The nanobody covered a largely helical surface of its target, a HicB-like antitoxin domain-containing protein from Desulfovibrionaceae. That surface comprised an acidic helix and the loop after it, a hydrophobic patch midway along the chain, and a helix near the C-terminus. Nothing was measured experimentally; all structures and binding effects were computational predictions.

Target sequence: MRYPLLVSKDAGSSYGGILPDFPGCYPMGETLDELLDNVQDAVETWMLGEDPEIFPQPSRLEDVQRLEEADGKVLLLVEVNPDFLDSTPQRINITVPRYALGLIDKAAKASGSTRSAYLVSSALERVQPRG

Starting nanobody sequence: QVQLQESGGGLVEAGGSLRLSCLGSGLTHLLFLMGWFRQAPGKEREFVASIKLDRGRTNYADSVKGRFTISRDNAKNTVYLQMSSLKPEDTAVYYCAGRSYGSRAVWGQGTQVTVSS

Predicted starting complex, target first:
């Protein structure tokens, strides 16, 4: 989803951002690109410890432009992905070699998991480095 | 299910140091963000520090920047809060929190930190 971001640059410092829909969420970056790359992490941090239901809907650009805090700042739209809060299952079709399916099902059963749960968990382990 | 358990709290003199630990158990491979909050008596819980578990990106509350360091050991499923230059105003119950994909936040039980003057 797209959210308004107010951008400013302090003299001799990094770029600062304000997300009006996320009170107290102030991403920063040494460059504009870095600031934009940091928005998702800042929102995820802002949500740490919070229930998914409080995730705000985006304000209209017109409404944000009228805020006092918008004065003297550049207004951008940025992508914020709330999918990290979403556990809605999606059905997909995949093609699996016969030998691999047998091995996957055996491993899933040994770990007390369904085929789907085993596949998802195993793939996500490869996404998150083990330090 | 993920469970979090804090340890390392205690009594320490002002200017001293203390290291808190937060141990995760259960489905810990789904955790991607962990952090610390604190709550002093009569105050609302406030954010202290967080760490992204993939690349170790950290965030700190202004009140603790330069004095506290959050770190992780993914092999041990543990996040640490190294607290230095402690002040009486750092006295609080410290809570570990974690975010797994598609889940509600998980909280530890809390550990008391008391800084005497």
């Amino acid at each position: 989803m797209r959210y308004p971001l107010l951008v400013s640059k302090d003299a001799g410092s990094s770029y600062g951002g304000i997300l009006p829909d996320f009170p107290g969420c102030y991403p920063m970056g040494e460059t504009l690109d870095e600031l934009l790359d940091n928005v998702q992490d800042a929102v995820e941090t802002w949500m740490l410890g919070e229930d998914p239901e409080i995730f705000p809907q985006p304000s209209r650009l017109e409404d944000v432009q009228r805020l006092e805090e918008a004065d003297g700042k550049v207004l951008l739209l940025v992508e914020v992905n709330p999918d990290f809060l979403d556990s809605t299952p999606q059905r997909i079709n995949i093609t699996v070699p016969r030998y691999a399916l047998g091995l996957i099902d055996k491993a899933a059963k040994a770990s007390g998991s369904t085929r789907s749960a085993y596949l998802v968990s195993s793939a996500l382990e490869r996404v998150q480095p083990r330090g | 299910q993920v469970q979090l358990q804090e340890s390392g709290g205690g009594l320490v003199e002002a200017g001293g140091s203390l290291r808190l630990s937060c141990l995760g158990s259960g489905l810990t491979h789904l955790l991607f963000l962990m952090g610390w909050f604190r709550q002093a008596p009569g105050k609302e819980r406030e954010f202290v520090a967080s760490i992204k578990l993939d690349r170790g990106r950290t965030n700190y509350a202004d009140s603790v920047k330069g004095r506290f360091t959050i770190s992780r050991d993914n092999a041990k499923n543990t996040v640490y809060l190294q607290m230095s230059s402690l002040k009486p105003e750092d006295t609080a119950v410290y809570y570990c929190a974690g975010r797994s994909y598609g889940s509600r936040a998980v909280w530890g039980q809390g550990t008391q930190v008391t800084v005497s003057s």

Residues are numbered sequentially along each chain, not by an antibody scheme. Each trial modified the incumbent, the best binder so far.

Trial 1 made F32W/Y101L/R104A. Phe32 and Tyr101 had rested on the target's Phe84, while Arg104 had lain against its Pro52 and formed salt bridges with Asp51 and Glu53. The variant's predicted interaction was far weaker than the starting design's. No reliable binding mode emerged. Removing a positive charge beside an acidic loop may have contributed.

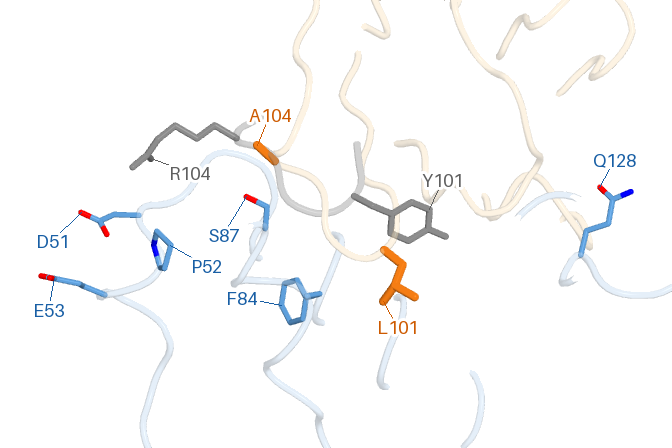
Y101L/R104A near the target's Asp51, Glu53 and Phe84, with old side chains gray, new ones orange and target residues blue. These views use one predicted model apiece and draw its polar contacts as dashes; the description keeps to bonds found in a majority of the models.

Trial 2, F32L/Y101W, replaced the same two aromatic neighbors of the target's Phe84. Introducing the pair sharply lowered predicted affinity. The binder could not be placed with confidence, and the contacts offered no explanation.

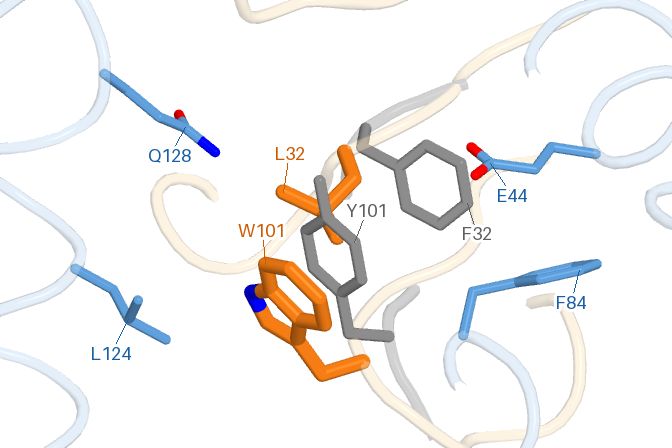
F32L/Y101W with the target's Glu44, Phe84, Leu124 and Gln128.

Trial 3 made M34I/G98M/G102H. Met34 and Gly98 had grazed the target's Leu48, and Gly102 had shared a backbone hydrogen bond with its Phe84. With these substitutions, engagement was expected to be severely impaired. The placement became uncertain, possibly because side chains replacing glycines crowded the interface or reshaped CDR3.

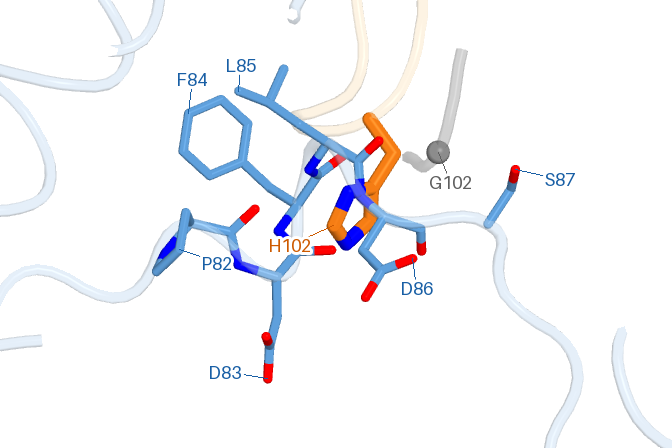
G102H, overlaid on the incumbent's pose, beside the target's Asp83, Phe84 and Leu85.

Trial 4 made F32Y/L33M/N59D. Phe32 had contacted the target's Phe84, Leu33 its Glu44 and Leu48, and Asn59 had hydrogen-bonded to its Thr45. The modelled interaction lost much of its strength, leaving no dependable pose. Asp59 would have brought negative charge to an already acidic helix, a plausible penalty.

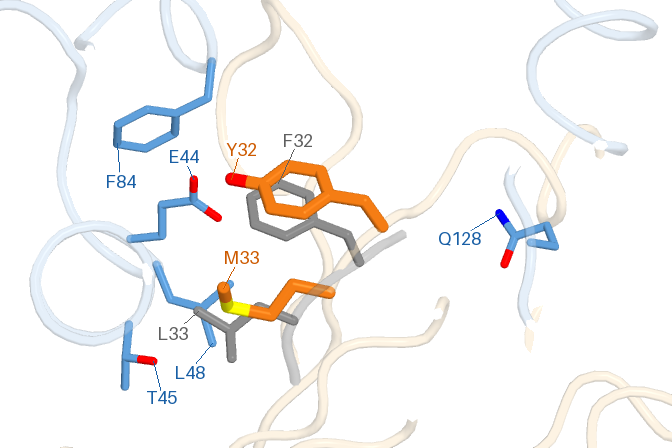
F32Y/L33M near the target's Glu44, Leu48 and Phe84.

Trial 5, F32L/L33H, changed the CDR1 residues that met the target's Phe84 and its Glu44 and Leu48, respectively. The pair raised predicted affinity, and the variant became the incumbent. Leu32 had no steady partner, while His33 still covered the target's Leu48. Binder Lys52 now lay against Glu44, Asn59 gained a hydrogen bond to Asp41, and Gly102 gained one to Ser87, although Ala97 eased off Leu48. A polar ring may have suited the border between leucine and acidic residues, but neither substitution was tested alone.

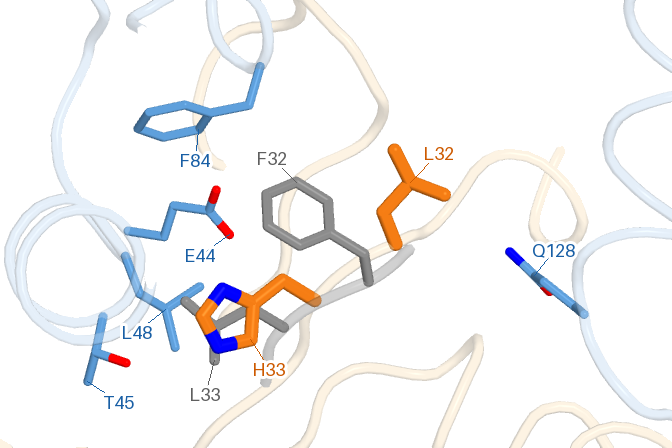
F32L/L33H with the target's Glu44, Thr45, Leu48 and Phe84.

Trial 6 made L30F/G35Q. Leu30 had brushed the target's Ser121, Leu124 and Gln128, and Gly35 its Leu48. Engagement was predicted to suffer badly, and no convincing complex formed. There may have been too little room for glutamine beside the target's Leu48.

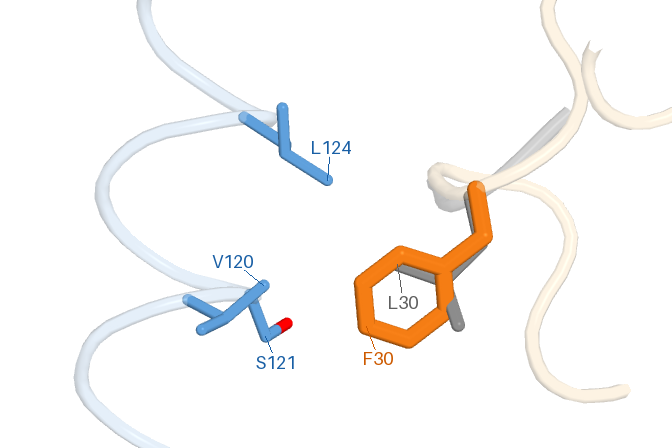
L30F, superimposed on the incumbent's pose, near the target's Val120, Ser121 and Leu124.

Trial 7 made K52R/R99Y/R104Y. Lys52 had formed salt bridges with the target's Asp41 and Glu44, and Arg104 with its Asp51 and Glu53. Arg99 had hydrogen-bonded to the target backbone at Met47 and Glu50 and leaned on Leu85. The computed interaction was far weaker than the incumbent's, with no trustworthy pose. Tyrosines probably could not replace the arginines' charge and multiple hydrogen-bond donors.

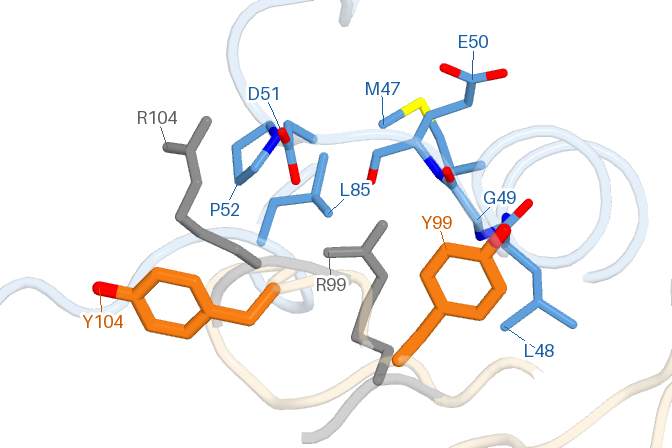
R99Y/R104Y, overlaid on the incumbent's pose, with the target's Met47, Glu50, Asp51 and Leu85.

Trial 8 made H29F/R104K. His29 had hydrogen-bonded to the target's Ser121 and Gln128 and touched Glu125, while Arg104 had paired with its Asp51 and Glu53. These substitutions greatly lowered predicted affinity. The binder shifted, bringing Phe29 onto the target's Ala117, and Lys104 touched Asp51 without either salt bridge. Binder Leu31, Asn74 and Gly102 also lost hydrogen bonds. Keeping the positive charge apparently did not suffice in this combination.

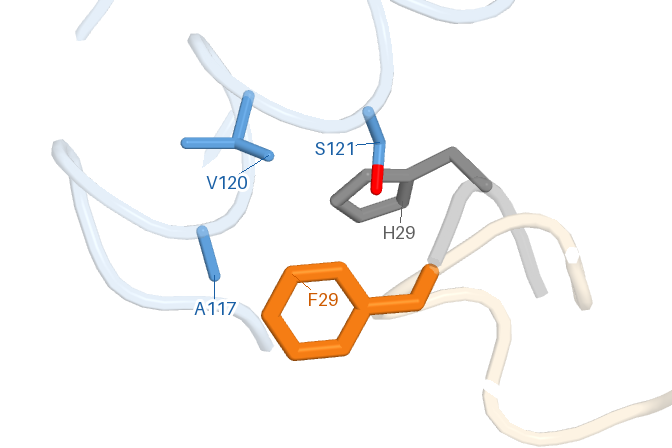
H29F near the target's Ala117, Val120 and Ser121, with the old binder laid onto the new pose.

Trial 9 made L32H/S50T/G98W. Leu32 had lacked a steady partner, Ser50 had skimmed the target's Thr45 and Leu48, and Gly98 had also been close to Leu48. Expected engagement was severely impaired, and the binding mode was unresolved. Like methionine earlier, tryptophan may have been too large for position 98.

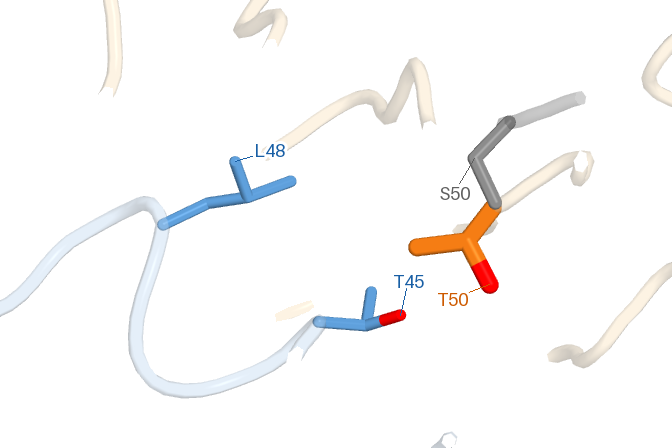
S50T beside the target's Thr45 and Leu48.

Trial 10 made L53A/R104K. Leu53 had lightly touched the target's Gln128 and Pro129, and Arg104 had bridged its Asp51 and Glu53. The predicted interaction fell far below the incumbent's. Ala53 made no lasting contact, Lys104 paired only with the target's Asp51, and the binder's hydrogen bonds to Gln128 and Pro129 disappeared. Both ends of the interface seemed to have loosened.

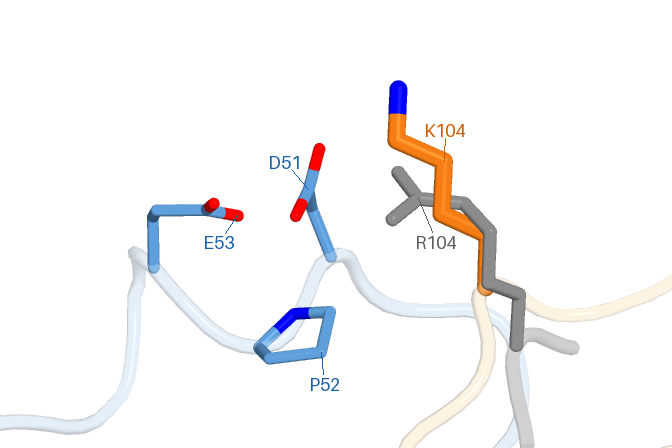
R104K with the target's Asp51, Pro52 and Glu53.

Trial 11, G35L/L53F, enlarged residues that had only grazed the target, Gly35 at Leu48 and Leu53 at Gln128 and Pro129. Predicted affinity dropped steeply, and the binder found no well-defined position. Crowding at position 35 was again a possibility, though the phenylalanine could also have been responsible.

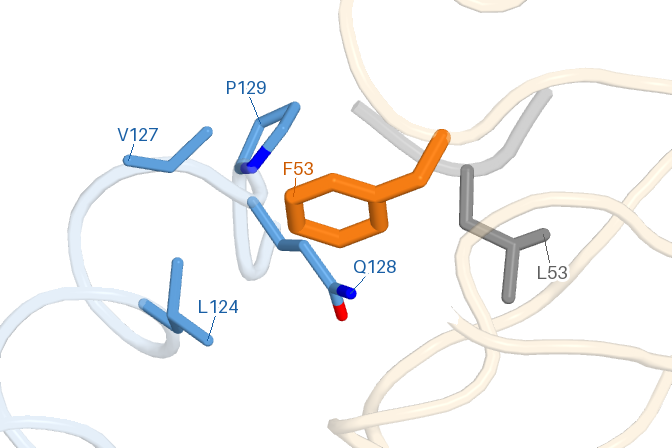
L53F, overlaid on the incumbent's pose, near the target's Leu124, Gln128 and Pro129.

Trial 12 made G35R/D54K/R99N. Gly35 had sat near the target's Leu48 and Asp54 at the edge of its Val127 to Pro129 stretch, while Arg99 had bonded to its Met47 and Glu50 backbone. Engagement was predicted to be greatly impaired, with no credible pose. Asparagine was probably too short to take over those bonds, and position 35 had again acquired bulk.

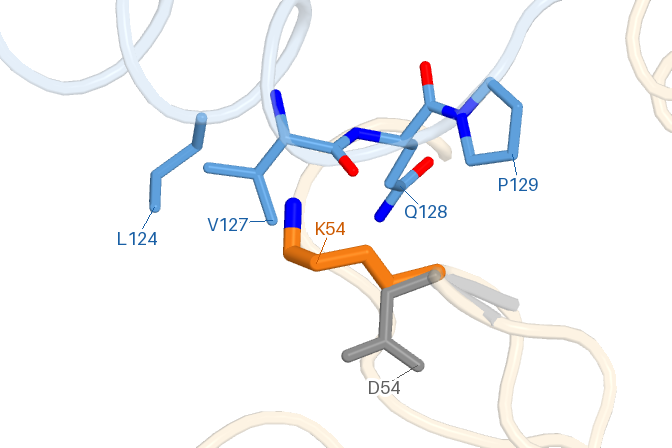
D54K, superimposed on the incumbent's pose, beside the target's Val127, Gln128 and Pro129.

Trial 13 made R57P/S100D/Y101W. Arg57 had hydrogen-bonded to the target's Asn38 and formed a salt bridge with Asp41. Ser100 had no steady contact, and Tyr101 had brushed the target's Asp83, Phe84 and Asp86. The modelled interaction gained strength, and this variant became the incumbent.

The pose shifted, with Trp101 settling on the target's Val120, Pro57 resting against Asp41 and Asp100 remaining unpaired. Binder Leu30 reached Glu125, Leu53 reached Leu124 and Ser103 bonded to the Leu85 backbone, while His29 let go of Ser121 and Glu125. Better burial of the C-terminal helix may have outweighed the lost salt bridge. Y101W had fared poorly in trial 2, so any benefit probably depended on the surrounding substitutions.

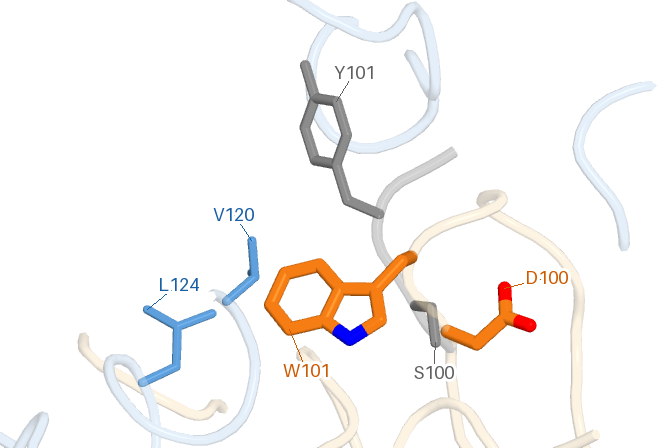
S100D/Y101W near the target's Val120 and Leu124, with the old binder laid onto the new pose.

Trial 14 made N59D/A105W. Asn59 had hydrogen-bonded to the target's Asp41 and Thr45, and Ala105 had nestled against its Gly49 and Glu50, with a backbone bond to Asp51. The pair markedly lowered predicted affinity, leaving the placement in doubt. Repulsion from the target's Asp41 and a clash with its loop were both plausible.

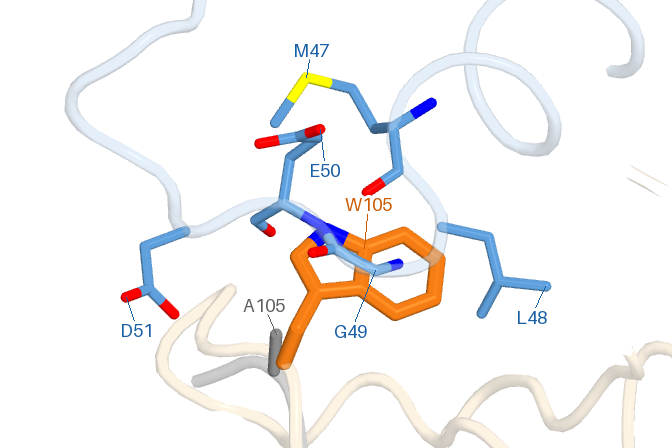
A105W, overlaid on the incumbent's pose, at the target's Gly49, Glu50 and Asp51.

Trial 15 made R55K/N59D/G98Y. Arg55 had no regular partner, Asn59 had bonded to the target's Asp41 and Thr45, and Gly98 had bordered its Leu48. Expected engagement was far poorer, and no reliable complex resulted. The variant combined two earlier suspects, an acid at 59 and bulk at 98.

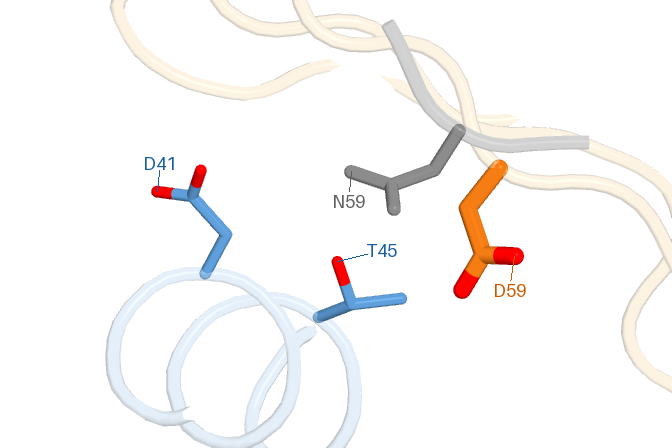
N59D with the target's Asp41 and Thr45.

Trial 16 made W101Y/R104K. Trp101 had covered the target's Val120, and Arg104 had paired with its Asp51 and Glu53. The computed interaction was much weaker than the incumbent's. Tyr101 moved to the target's Ser87, and Lys104 kept only the Asp51 bridge. Binder Ser103 lost Leu85 and Ala105 lost Glu50. The smaller ring perhaps anchored CDR3 less well, and lysine again seemed unable to span both acids.

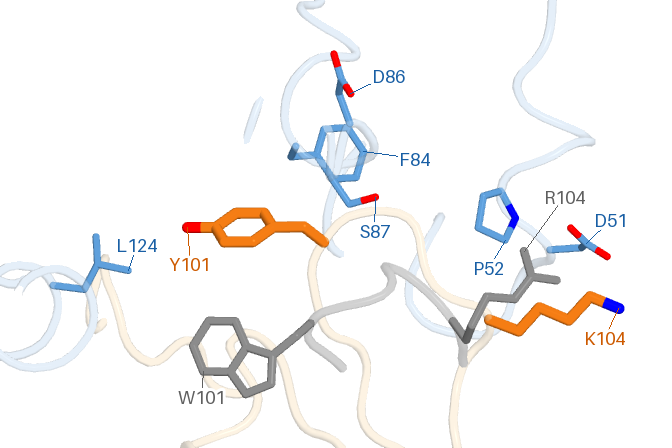
W101Y/R104K near the target's Asp51, Ser87 and Leu124, with the old binder laid onto the new pose.

Trial 17 made L53I/A97V/G102N. Leu53 had rested on the target's Leu124, while Ala97 had just reached its Leu48 and Gly102 its Ser87. These substitutions raised predicted affinity and were kept. Ile53 stayed on Leu124, Val97 pressed against Leu48, Asn102 still only grazed Ser87, and Trp101 added contact with the target's Ser121. Valine may have filled a small hydrophobic gap, though its effect was not isolated.

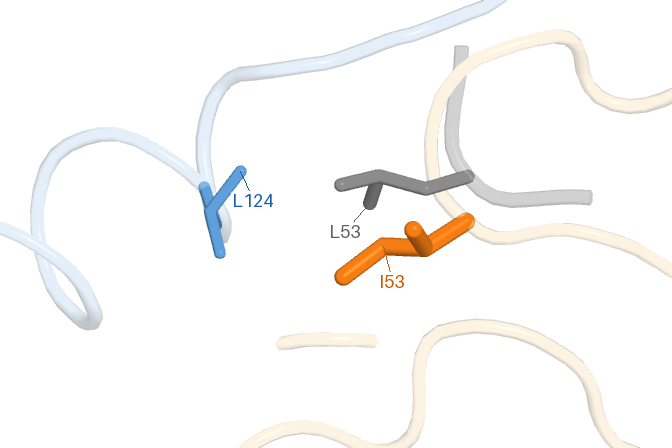
L53I beside the target's Leu124.

That variant was the best overall, with a confidently modelled interface and far stronger predicted binding than the starting design. It carried F32L/L33H/L53I/R57P/A97V/S100D/Y101W/G102N.

Final nanobody sequence: QVQLQESGGGLVEAGGSLRLSCLGSGLTHLLLHMGWFRQAPGKEREFVASIKIDRGPTNYADSVKGRFTISRDNAKNTVYLQMSSLKPEDTAVYYCVGRDWNSRAVWGQGTQVTVSS

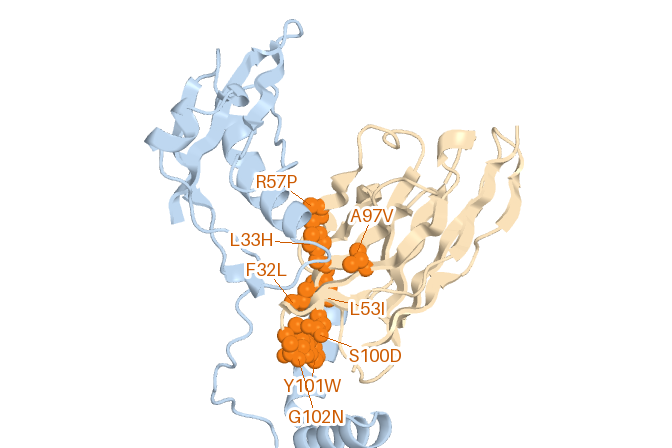
The final complex, with the target pale blue, the binder pale orange and side chains that differ from the start as orange spheres.

The predictions favored a binder that matched the target's acids with charged or polar donors: Lys52 for Asp41 and Glu44, neutral Asn59 for Asp41 and Thr45, and Arg104 for Asp51 and Glu53. Binder Arg99 supplied the reach to bond with the Met47 and Glu50 backbone. They also favored close cover of the target's Leu48 by His33, Phe37 and Val97, and of its Gly49 by Ala105 and Trp107. On the C-terminal helix, they favored a large aromatic at binder position 101 over Val120 and Ser121, with aliphatic residues at 30 and 53 against Leu124.

They disfavored bulk at binder positions 35 and 98, an acid at 59, and replacement of Arg99 or Arg104, even by lysine at 104. Because substitutions always came in groups, these preferences remained inferences rather than isolated effects.